The target is an anti-sigma factor antagonist from Actinomycetes, or possibly one domain of it. The site is mostly helical, a patch of leucines, isoleucines and valine bordered by small polar residues and several arginines.

Target sequence: MTDSDLHLDIVETRGPLAVAAVRGEMDLHTTADFYPRATALIDDHPHVILDLSGITFCDSSGLNTLLRLRRHADENGGRLTLAAPTDRVMHILRLTGIDTVFPLYADVTEARAAQPPRPS

The starting design is a 68-residue minibinder: QKEEVIALLKAFIEDSDLDSEERKKARKLLKAFEAGNIKLVEKLIEEGEDDENLEDVIIFFRAAAKNQ

The two are predicted to dock like this:
């Protein structure tokens, strides 16, 4: 029973790192079901890259959810990185100054390159 | 622009799980921001730094204030 219009797809996991694609709209109706799935991912992989290329809308509820996830990752000794925001999402991030709160990259490749080397 | 940021801050506070004292602090931040009183915003942020439930609200106000 997780048929919200906001989907989290795990693309890759490598030890403490996960890359996940997010698709849909981040708003009051979708973020409540999304949040526990994202925290579960962070619990297993404290460093998460969220690919935002599929996010078509983000409002205050979406921003709230991103900041809560940021705190959760920090508490787990990791970091939440944002990648590939759409023009619409980038607009709201820049408008609010929240683009300065996250490591933020134009694409997933750049976000991956910025991660700490895996100590294996 | 600023009016849009204020609307987002208002909605963010409403969406946050805050008790009555925490909401009062968040609304003080909002009023200071609406008035353009960035020094007061910064002072109120410092006063609220120890409140775990206000952490995300403070992060947002800090980012918005720096963006002015």
């Amino acid at each position: 029973m997780t048929d919200s219009d906001l989907h989290l797809d795990i693309v890759e996991t490598r030890g403490p790192l996960a890359v996940a694609a997010v698709r849909g709209e981040m708003d009051l109706h979708t973020t409540a079901d999304f949040y526990p799935r994202a925290t579960a991912l962070i619990d297993d992989h404290p460093h998460v890259i969220l690919d935002l290329s599929g996010i078509t809308f983000c409002d205050s509820s979406g921003l709230n959810t991103l900041l809560r996830l940021r705190r959760h990752a920090d508490e787990n000794g990791g970091r939440l990185t944002l990648a590939a925001p759409t023009d619409r999402v980038m607009h709201i991030l820049r408008l609010t100054g929240i683009d300065t709160v996250f490591p933020l990259y134009a694409d997933v490749t750049e976000a991956r390159a910025a991660q700490p080397p895996r100590p294996s | 622009q600023k009016e849009e940021v204020i609307a987002l801050l208002k909605a963010f506070i409403e969406d946050s799980d805050l008790d009555s004292e925490e909401r009062k602090k968040a609304r003080k931040l909002l009023k200071a921001f609406e008035a353009g009183n960035i020094k007061l915003v910064e002072k109120l942020i410092e006063e609220g730094e120890d409140d775990e439930n206000l952490e995300d609200v403070i992060i947002f106000f800090r980012a918005a204030a720096k963006n002015q």

Every structure and outcome here is computed rather than measured, with designs ranked by their predicted interfaces.

The binder uses its first and fourth helices. Its Leu8, Phe12, Ile59 and Phe60 cover the hydrophobic patch, while its Glu55 and Asp56 form salt bridges with target Arg71. Each step starts from the best design so far, and changes carry forward only if the result ranks higher.

Step 1, F12S+A63F+N67F, ranks far lower than the start. Originally, binder Phe12 lies against target Asn64 and Leu67, binder Ala63 fits against target Gly97 and Ile98, and binder Asn67 hydrogen-bonds to the target backbone at Arg94 and Leu95. The variant cannot be placed reliably, perhaps because it removes a packing ring at one spot and crowds the target backbone at another.

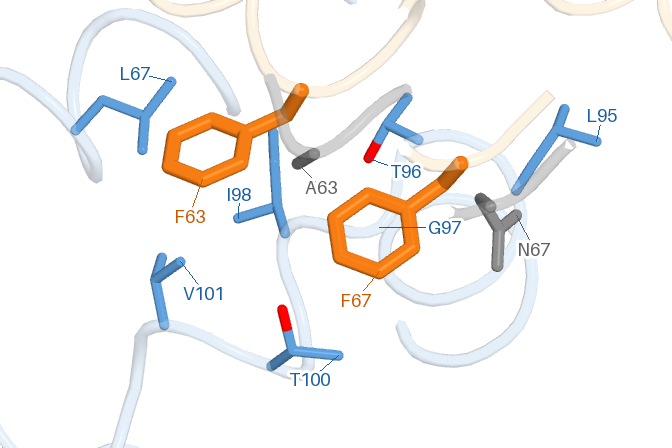
N67F and A63F near target Leu95, Thr96, Gly97 and Ile98, with old side chains in gray, new ones in orange and target residues in blue. Dashes in these pictures mark polar contacts in a single prediction; only those that persist from model to model count as bonds in the text.

Step 2, A7R+D15A+E55Y, ranks higher and becomes the best design so far. Binder Asp15 hydrogen-bonds to target Ser60 and Ser61, whereas alanine only grazes target Ser61 and Asn64. Binder Tyr55 gives up the salt bridge but still rests against target Arg71, and binder position 7 stays out of steady contact. Nearby, binder Leu8 swaps packing against target Ser60 for a backbone hydrogen bond, and binder Phe12 reaches target Leu63. Removing a carboxylate that is costly to bury may let the first helix settle better, though no change is tested alone.

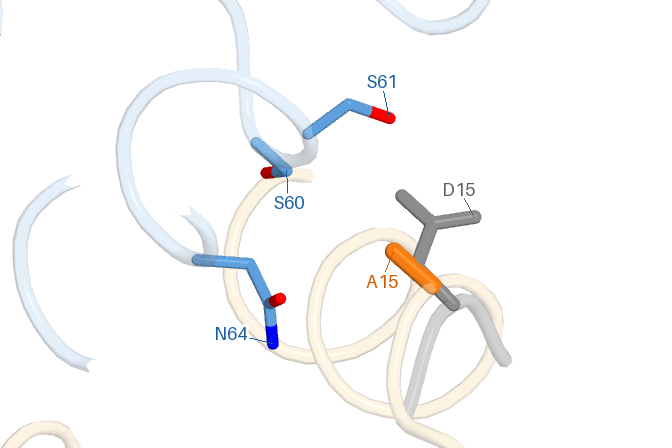
D15A beside target Ser60, Ser61 and Asn64.

With A11G+F12V+E52D, step 3 ranks far lower. Binder Phe12 spans target Leu63, Asn64 and Leu67, but valine meets only target Ser60. Binder Phe60 leaves target Thr96 for Asn64 and Leu67, as if filling the vacancy. Binder Gly11 skims target Ser60 just as alanine does, and binder Asp52 gains a salt bridge to target Arg71, so the missing ring is the likeliest cause.

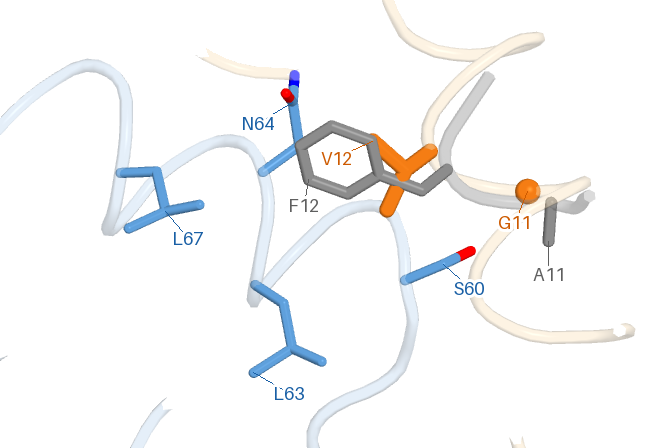
F12V and A11G with target Ser60, Leu63, Asn64 and Leu67.

Step 4 tries E49K+E52D+D56N, which ranks higher, and all three changes are kept. Binder Glu52 sits near the like charge of target Glu75, while the shorter aspartate makes a salt bridge and a backbone hydrogen bond with target Arg71. Binder Asn56 keeps the aspartate's contact with target Leu67 but drops those with Arg68 and Arg71. Binder position 49, on the third helix, has no lasting contact either way. The salt bridge effectively moves one turn along the helix, plausibly with less repulsion.

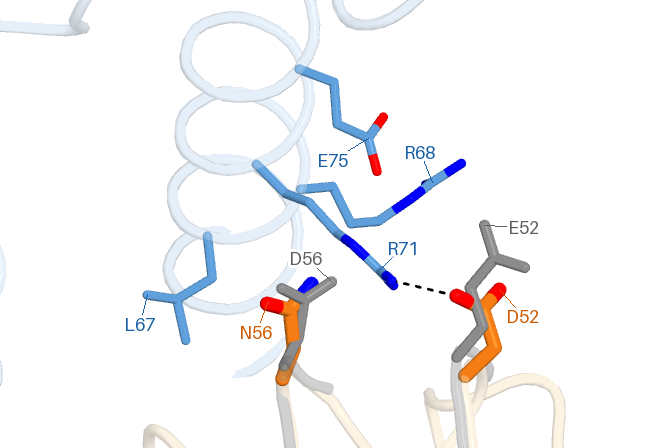
D56N and E52D among target Leu67, Arg68, Arg71 and Glu75.

In step 5, L8M+F12L+S16D ranks far lower. Beforehand, binder Leu8 has its backbone bond to target Ser60, binder Phe12 covers target Leu63, Asn64 and Leu67, and binder Ser16, in a loop, brushes target Asn64. No dependable arrangement emerges for the variant. Methionine and leucine are both hydrophobic, so shape may matter here, although the added charge could also be responsible.

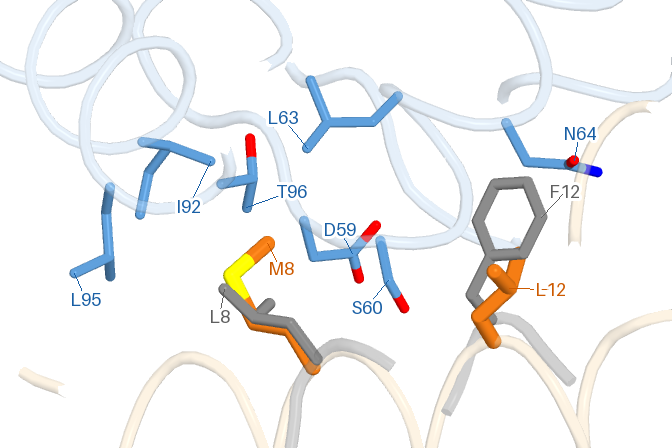
L8M and F12L facing target Ser60, Leu63, Asn64, Ile92 and Thr96.

N56I+I59Y+N67W, step 6, also ranks far lower. It replaces binder Asn56, which touches target Leu67, binder Ile59, which lies against target Leu67 and Val101, and binder Asn67, which bonds to the target backbone. The new contacts are too uncertain to read, but two large aromatics may be more than this face of the fourth helix can accommodate.

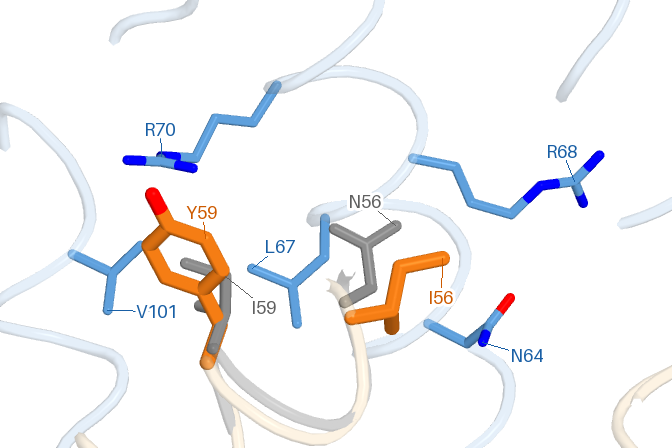
I59Y and N56I, overlaid on the earlier design's pose, near target Leu67, Arg68, Arg70 and Val101.

Step 7 combines V5L+A11M+N67W and ranks far lower. Binder Val5 normally touches target Leu95, and binder Ala11 just reaches target Ser60. Once again the binder finds no trustworthy position. Losing the amide of binder Asn67, well suited to pairing with the backbone of target Arg94 and Leu95, is a suspect shared with steps 1 and 6, but the long methionine could interfere too.

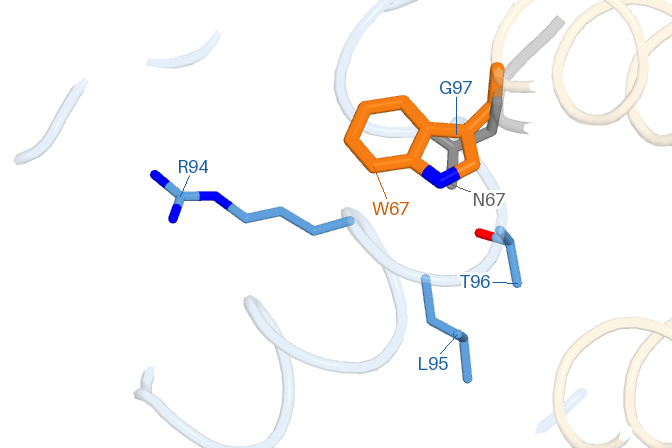
N67W next to target Arg94, Leu95, Thr96 and Gly97.

For step 8, F12Y+S16R, the design ranks far lower. Both new side chains touch and hydrogen-bond to target Asn64, yet binder Tyr12 loses phenylalanine's contacts with target Leu63 and Leu67. Binder Arg16, far longer than serine, also brings a positive charge near target Arg68. The polar contacts apparently do not repay the lost hydrophobic packing and the repulsion.

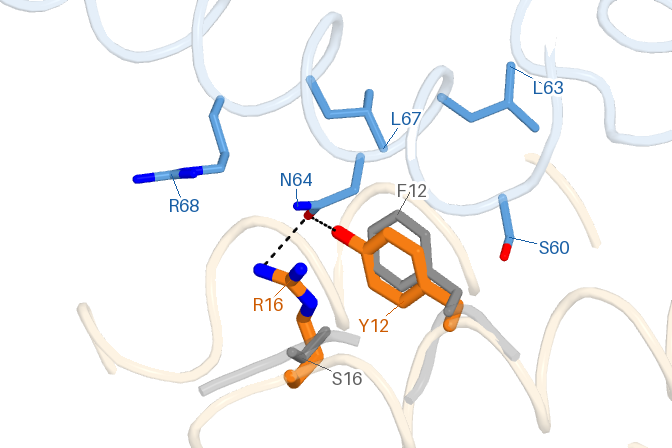
F12Y and S16R with target Leu63, Asn64, Leu67 and Arg68.

Step 9 is E4Q+Y55W, and it ranks far lower. Binder position 4 still lies on target Leu95, and binder position 55 on target Arg71. Binder Ile59 loses target Leu67 while binder Asn56 picks up target Arg68, suggesting a small shift of the fourth helix. These differences do not explain so large a drop.

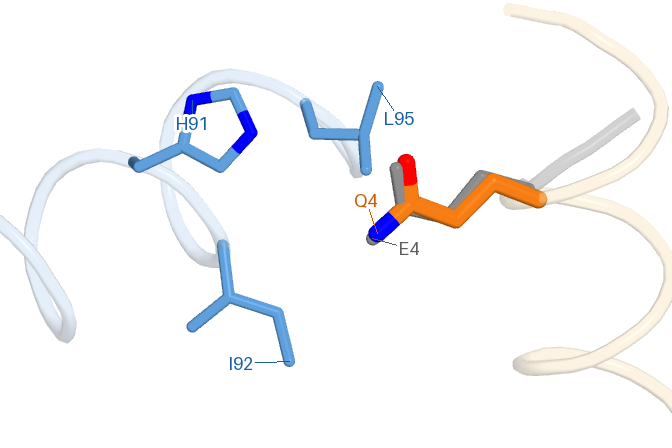
E4Q beside target His91, Ile92 and Leu95.

Q1F+E4F+F60Q ranks far lower in step 10. Binder Gln1 and Glu4 sit by target Leu95, the former only loosely, while binder Phe60 nestles among target Leu63, Thr96 and Ile98. The variant's placement is unresolved. A polar amide probably suits that hydrophobic spot poorly, and extra rings near the binder's N-terminus do not rescue the design.

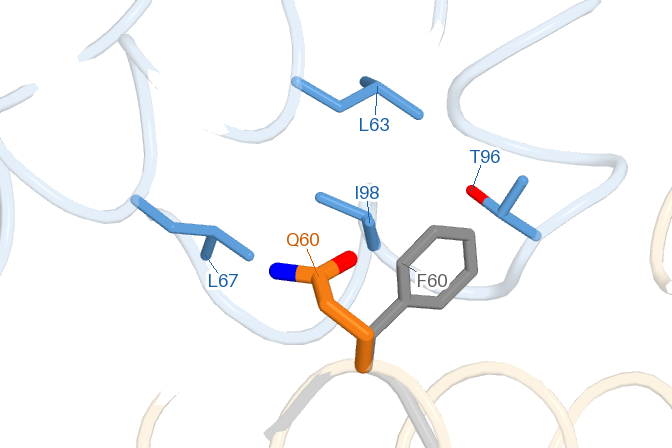
F60Q, superimposed on the earlier design's pose, among target Leu63, Leu67, Thr96 and Ile98.

In step 11, F12N+I59F+F60M ranks far lower as well. It removes both binder rings that meet target Leu63 and puts a new one where binder Ile59 meets target Leu67 and Val101. No reliable complex is predicted, which fits the idea that the location of the aromatics matters.

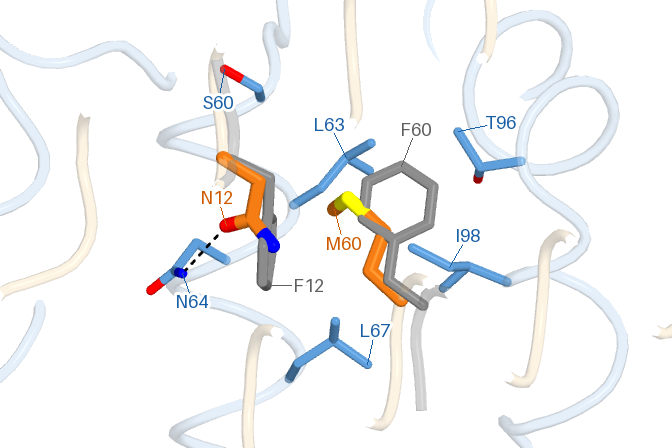
F60M and F12N around target Leu63, Asn64, Leu67, Thr96 and Ile98.

Step 12, V5L+E42L, ranks about level and is not carried forward. Binder Leu5 retains valine's contact with target Leu95 and adds Thr96, while binder position 42 has no steady contact before or after. Leucine thus seems tolerated at binder position 5, which points toward the other two changes in step 7.

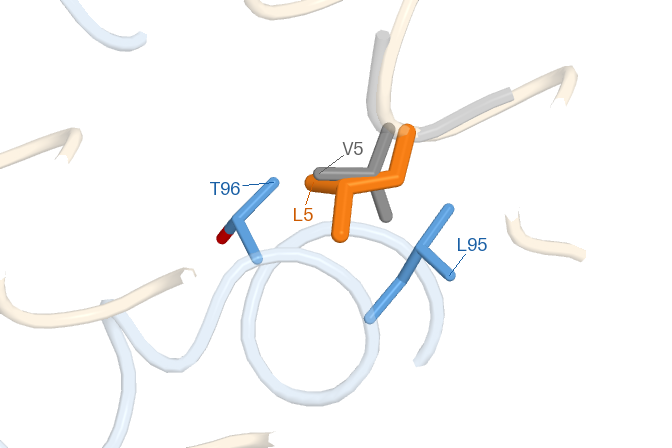
V5L against target Leu95 and Thr96.

With E4R+A11Y+F60W, step 13 ranks far lower. Each change adds bulk: at binder position 4 by target Leu95, at binder position 11 by target Ser60, and at binder position 60 among target Leu63, Thr96 and Ile98. Crowding is a reasonable guess, but the modelled complex is too uncertain to show where.

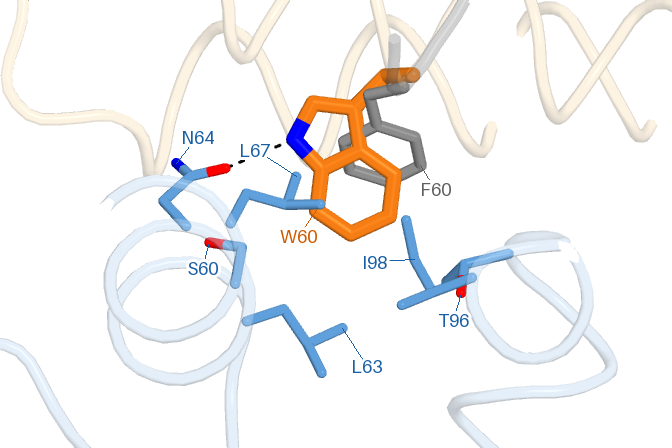
F60W with target Leu63, Leu67, Thr96 and Ile98.

Step 14 makes V5M+Y55F, which ranks far lower. Binder Met5 touches target Thr96 instead of Leu95, while binder Phe55 stays against target Arg71 as tyrosine does. Elsewhere, binder Phe12 loses target Leu63, and binder Ala64 loses its backbone hydrogen bond with target Thr96. The longer methionine may nudge the binder out of position, though the missing tyrosine hydroxyl cannot be ruled out.

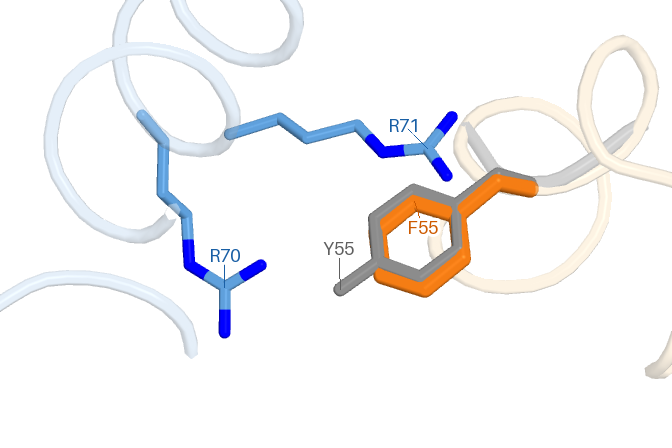
Y55F alongside target Arg70 and Arg71.

A11G+E22D, step 15, ranks higher and becomes the best design so far. Binder Gly11, like alanine, only skims target Ser60, and binder position 22 on the second helix makes no steady contact. Binder Leu8, however, gains target Thr96. Dropping a methyl group may allow a closer fit, despite glycine's usual cost to a helix. Both A11G and E52D have now appeared in improved designs, strengthening the case against F12V in step 3.

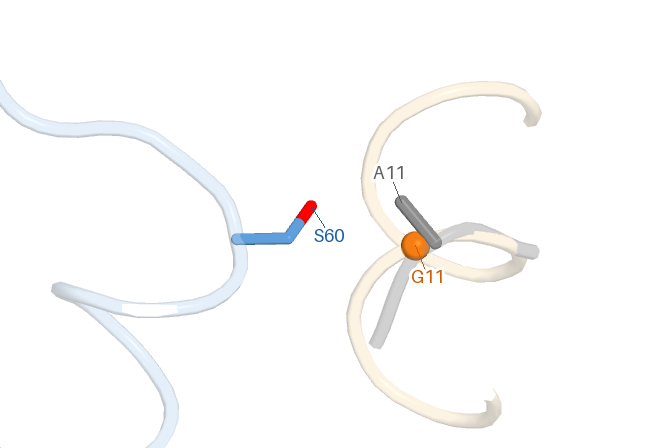
A11G opposite target Ser60.

In step 16, L8V+F12V+K24E ranks far lower. Binder Val8 touches target Ser60 and Thr96 but lacks leucine's backbone bond and its reach to target Ile92. Binder Val12 loses target Leu63 and Leu67, and binder Phe60 again moves from target Thr96 toward Asn64 and Leu67. Binder position 24 stays clear of the target, so an underfilled interface is the probable explanation.

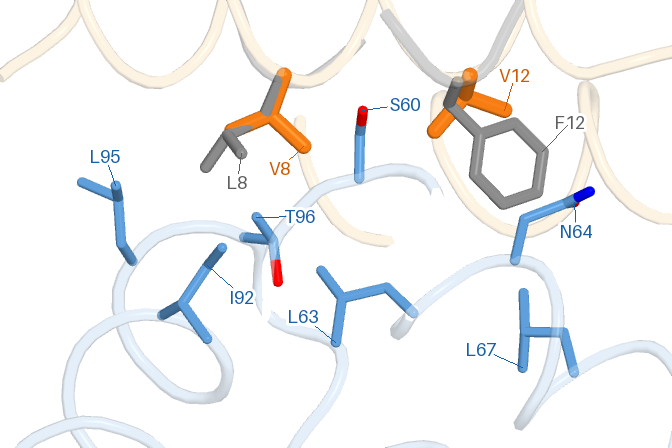
L8V and F12V near target Ser60, Leu63, Leu67, Ile92 and Thr96.

Step 17, F12V+A64S, likewise ranks far lower. Binder Ser64 keeps alanine's backbone bond with target Thr96 and adds a hydrogen bond to the same backbone. Binder Val12, though, only brushes target Ser60 and Asn64, binder Ser16 loses its bond to target Asn64, and binder Phe60 shifts as before. Whatever the serine offers seems too little to replace the ring.

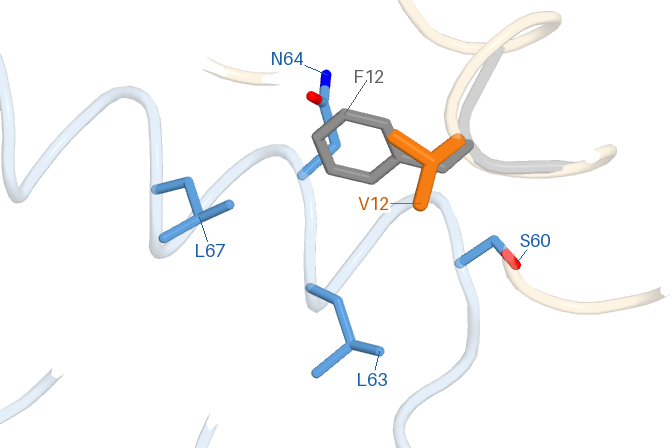
F12V facing target Ser60, Leu63, Asn64 and Leu67.

Step 18 tries V5L+L8V+F12V and ranks lower. Binder Leu5 adds target Thr96 to its contact with Leu95, binder Val8 keeps target Ile92 and Thr96 but loses the bond to Ser60, and binder Glu4 gains a hydrogen bond to target His91. Binder Val12 hardly reaches the target, and binder Phe60 again loses target Thr96. The added contacts may explain why the drop is smaller than in step 16.

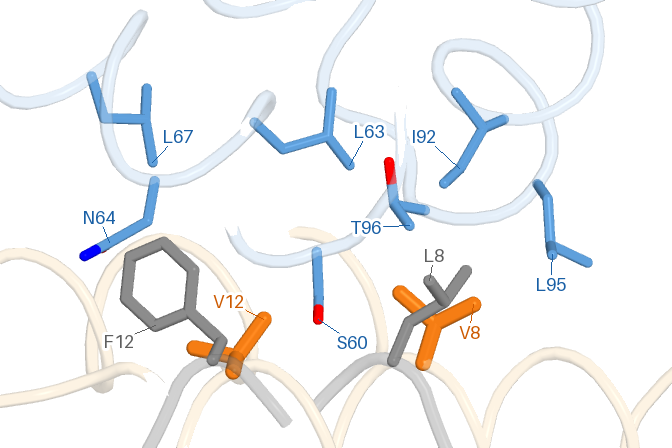
L8V and F12V with target Ser60, Leu63, Ile92, Leu95 and Thr96.

The best design overall comes from step 15 and carries A7R+A11G+D15A+E22D+E49K+E52D+E55Y+D56N. It ranks far higher than the start, and its interface is predicted with confidence.

Final sequence: QKEEVIRLLKGFIEASDLDSEDRKKARKLLKAFEAGNIKLVEKLIEEGKDDDNLYNVIIFFRAAAKNQ

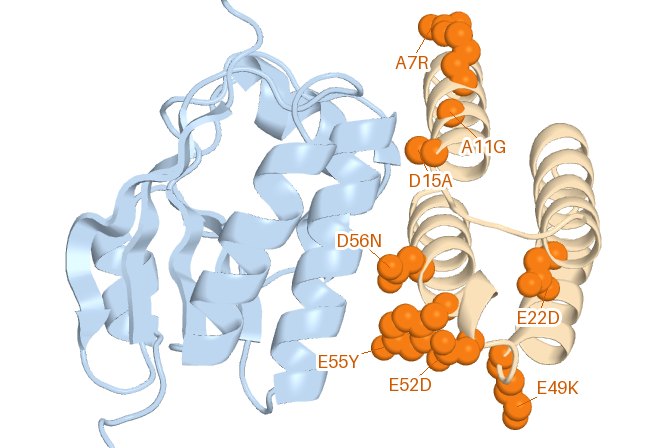
The whole final complex, with the target in pale blue, the binder in pale orange and side chains that differ from the start as orange spheres.

For this target, the predictions favor a closely fitted hydrophobic center. Binder Phe12 covers target Leu63, Asn64 and Leu67, and binder Phe60 covers target Leu63, Thr96 and Ile98. Flanking them are binder Leu8, on target Ile92 and Thr96, and binder Ile59, on target Leu67 and Val101. Every variant that alters one of these four ranks lower, although always with other changes present.

Around that center, they favor small residues at binder positions 11, 15, 63 and 64, valine or leucine at 5, and an asparagine at 67 to pair with the target backbone. Target Arg71 is best met by binder Asp52 for charge and Tyr55 for packing, with a neutral Asn56 beside them. What the predictions argue against is shrinking either central phenylalanine or making it polar, adding bulky aromatics at binder positions 59, 60, 63 or 67, and placing like charges near target Arg68 or Glu75.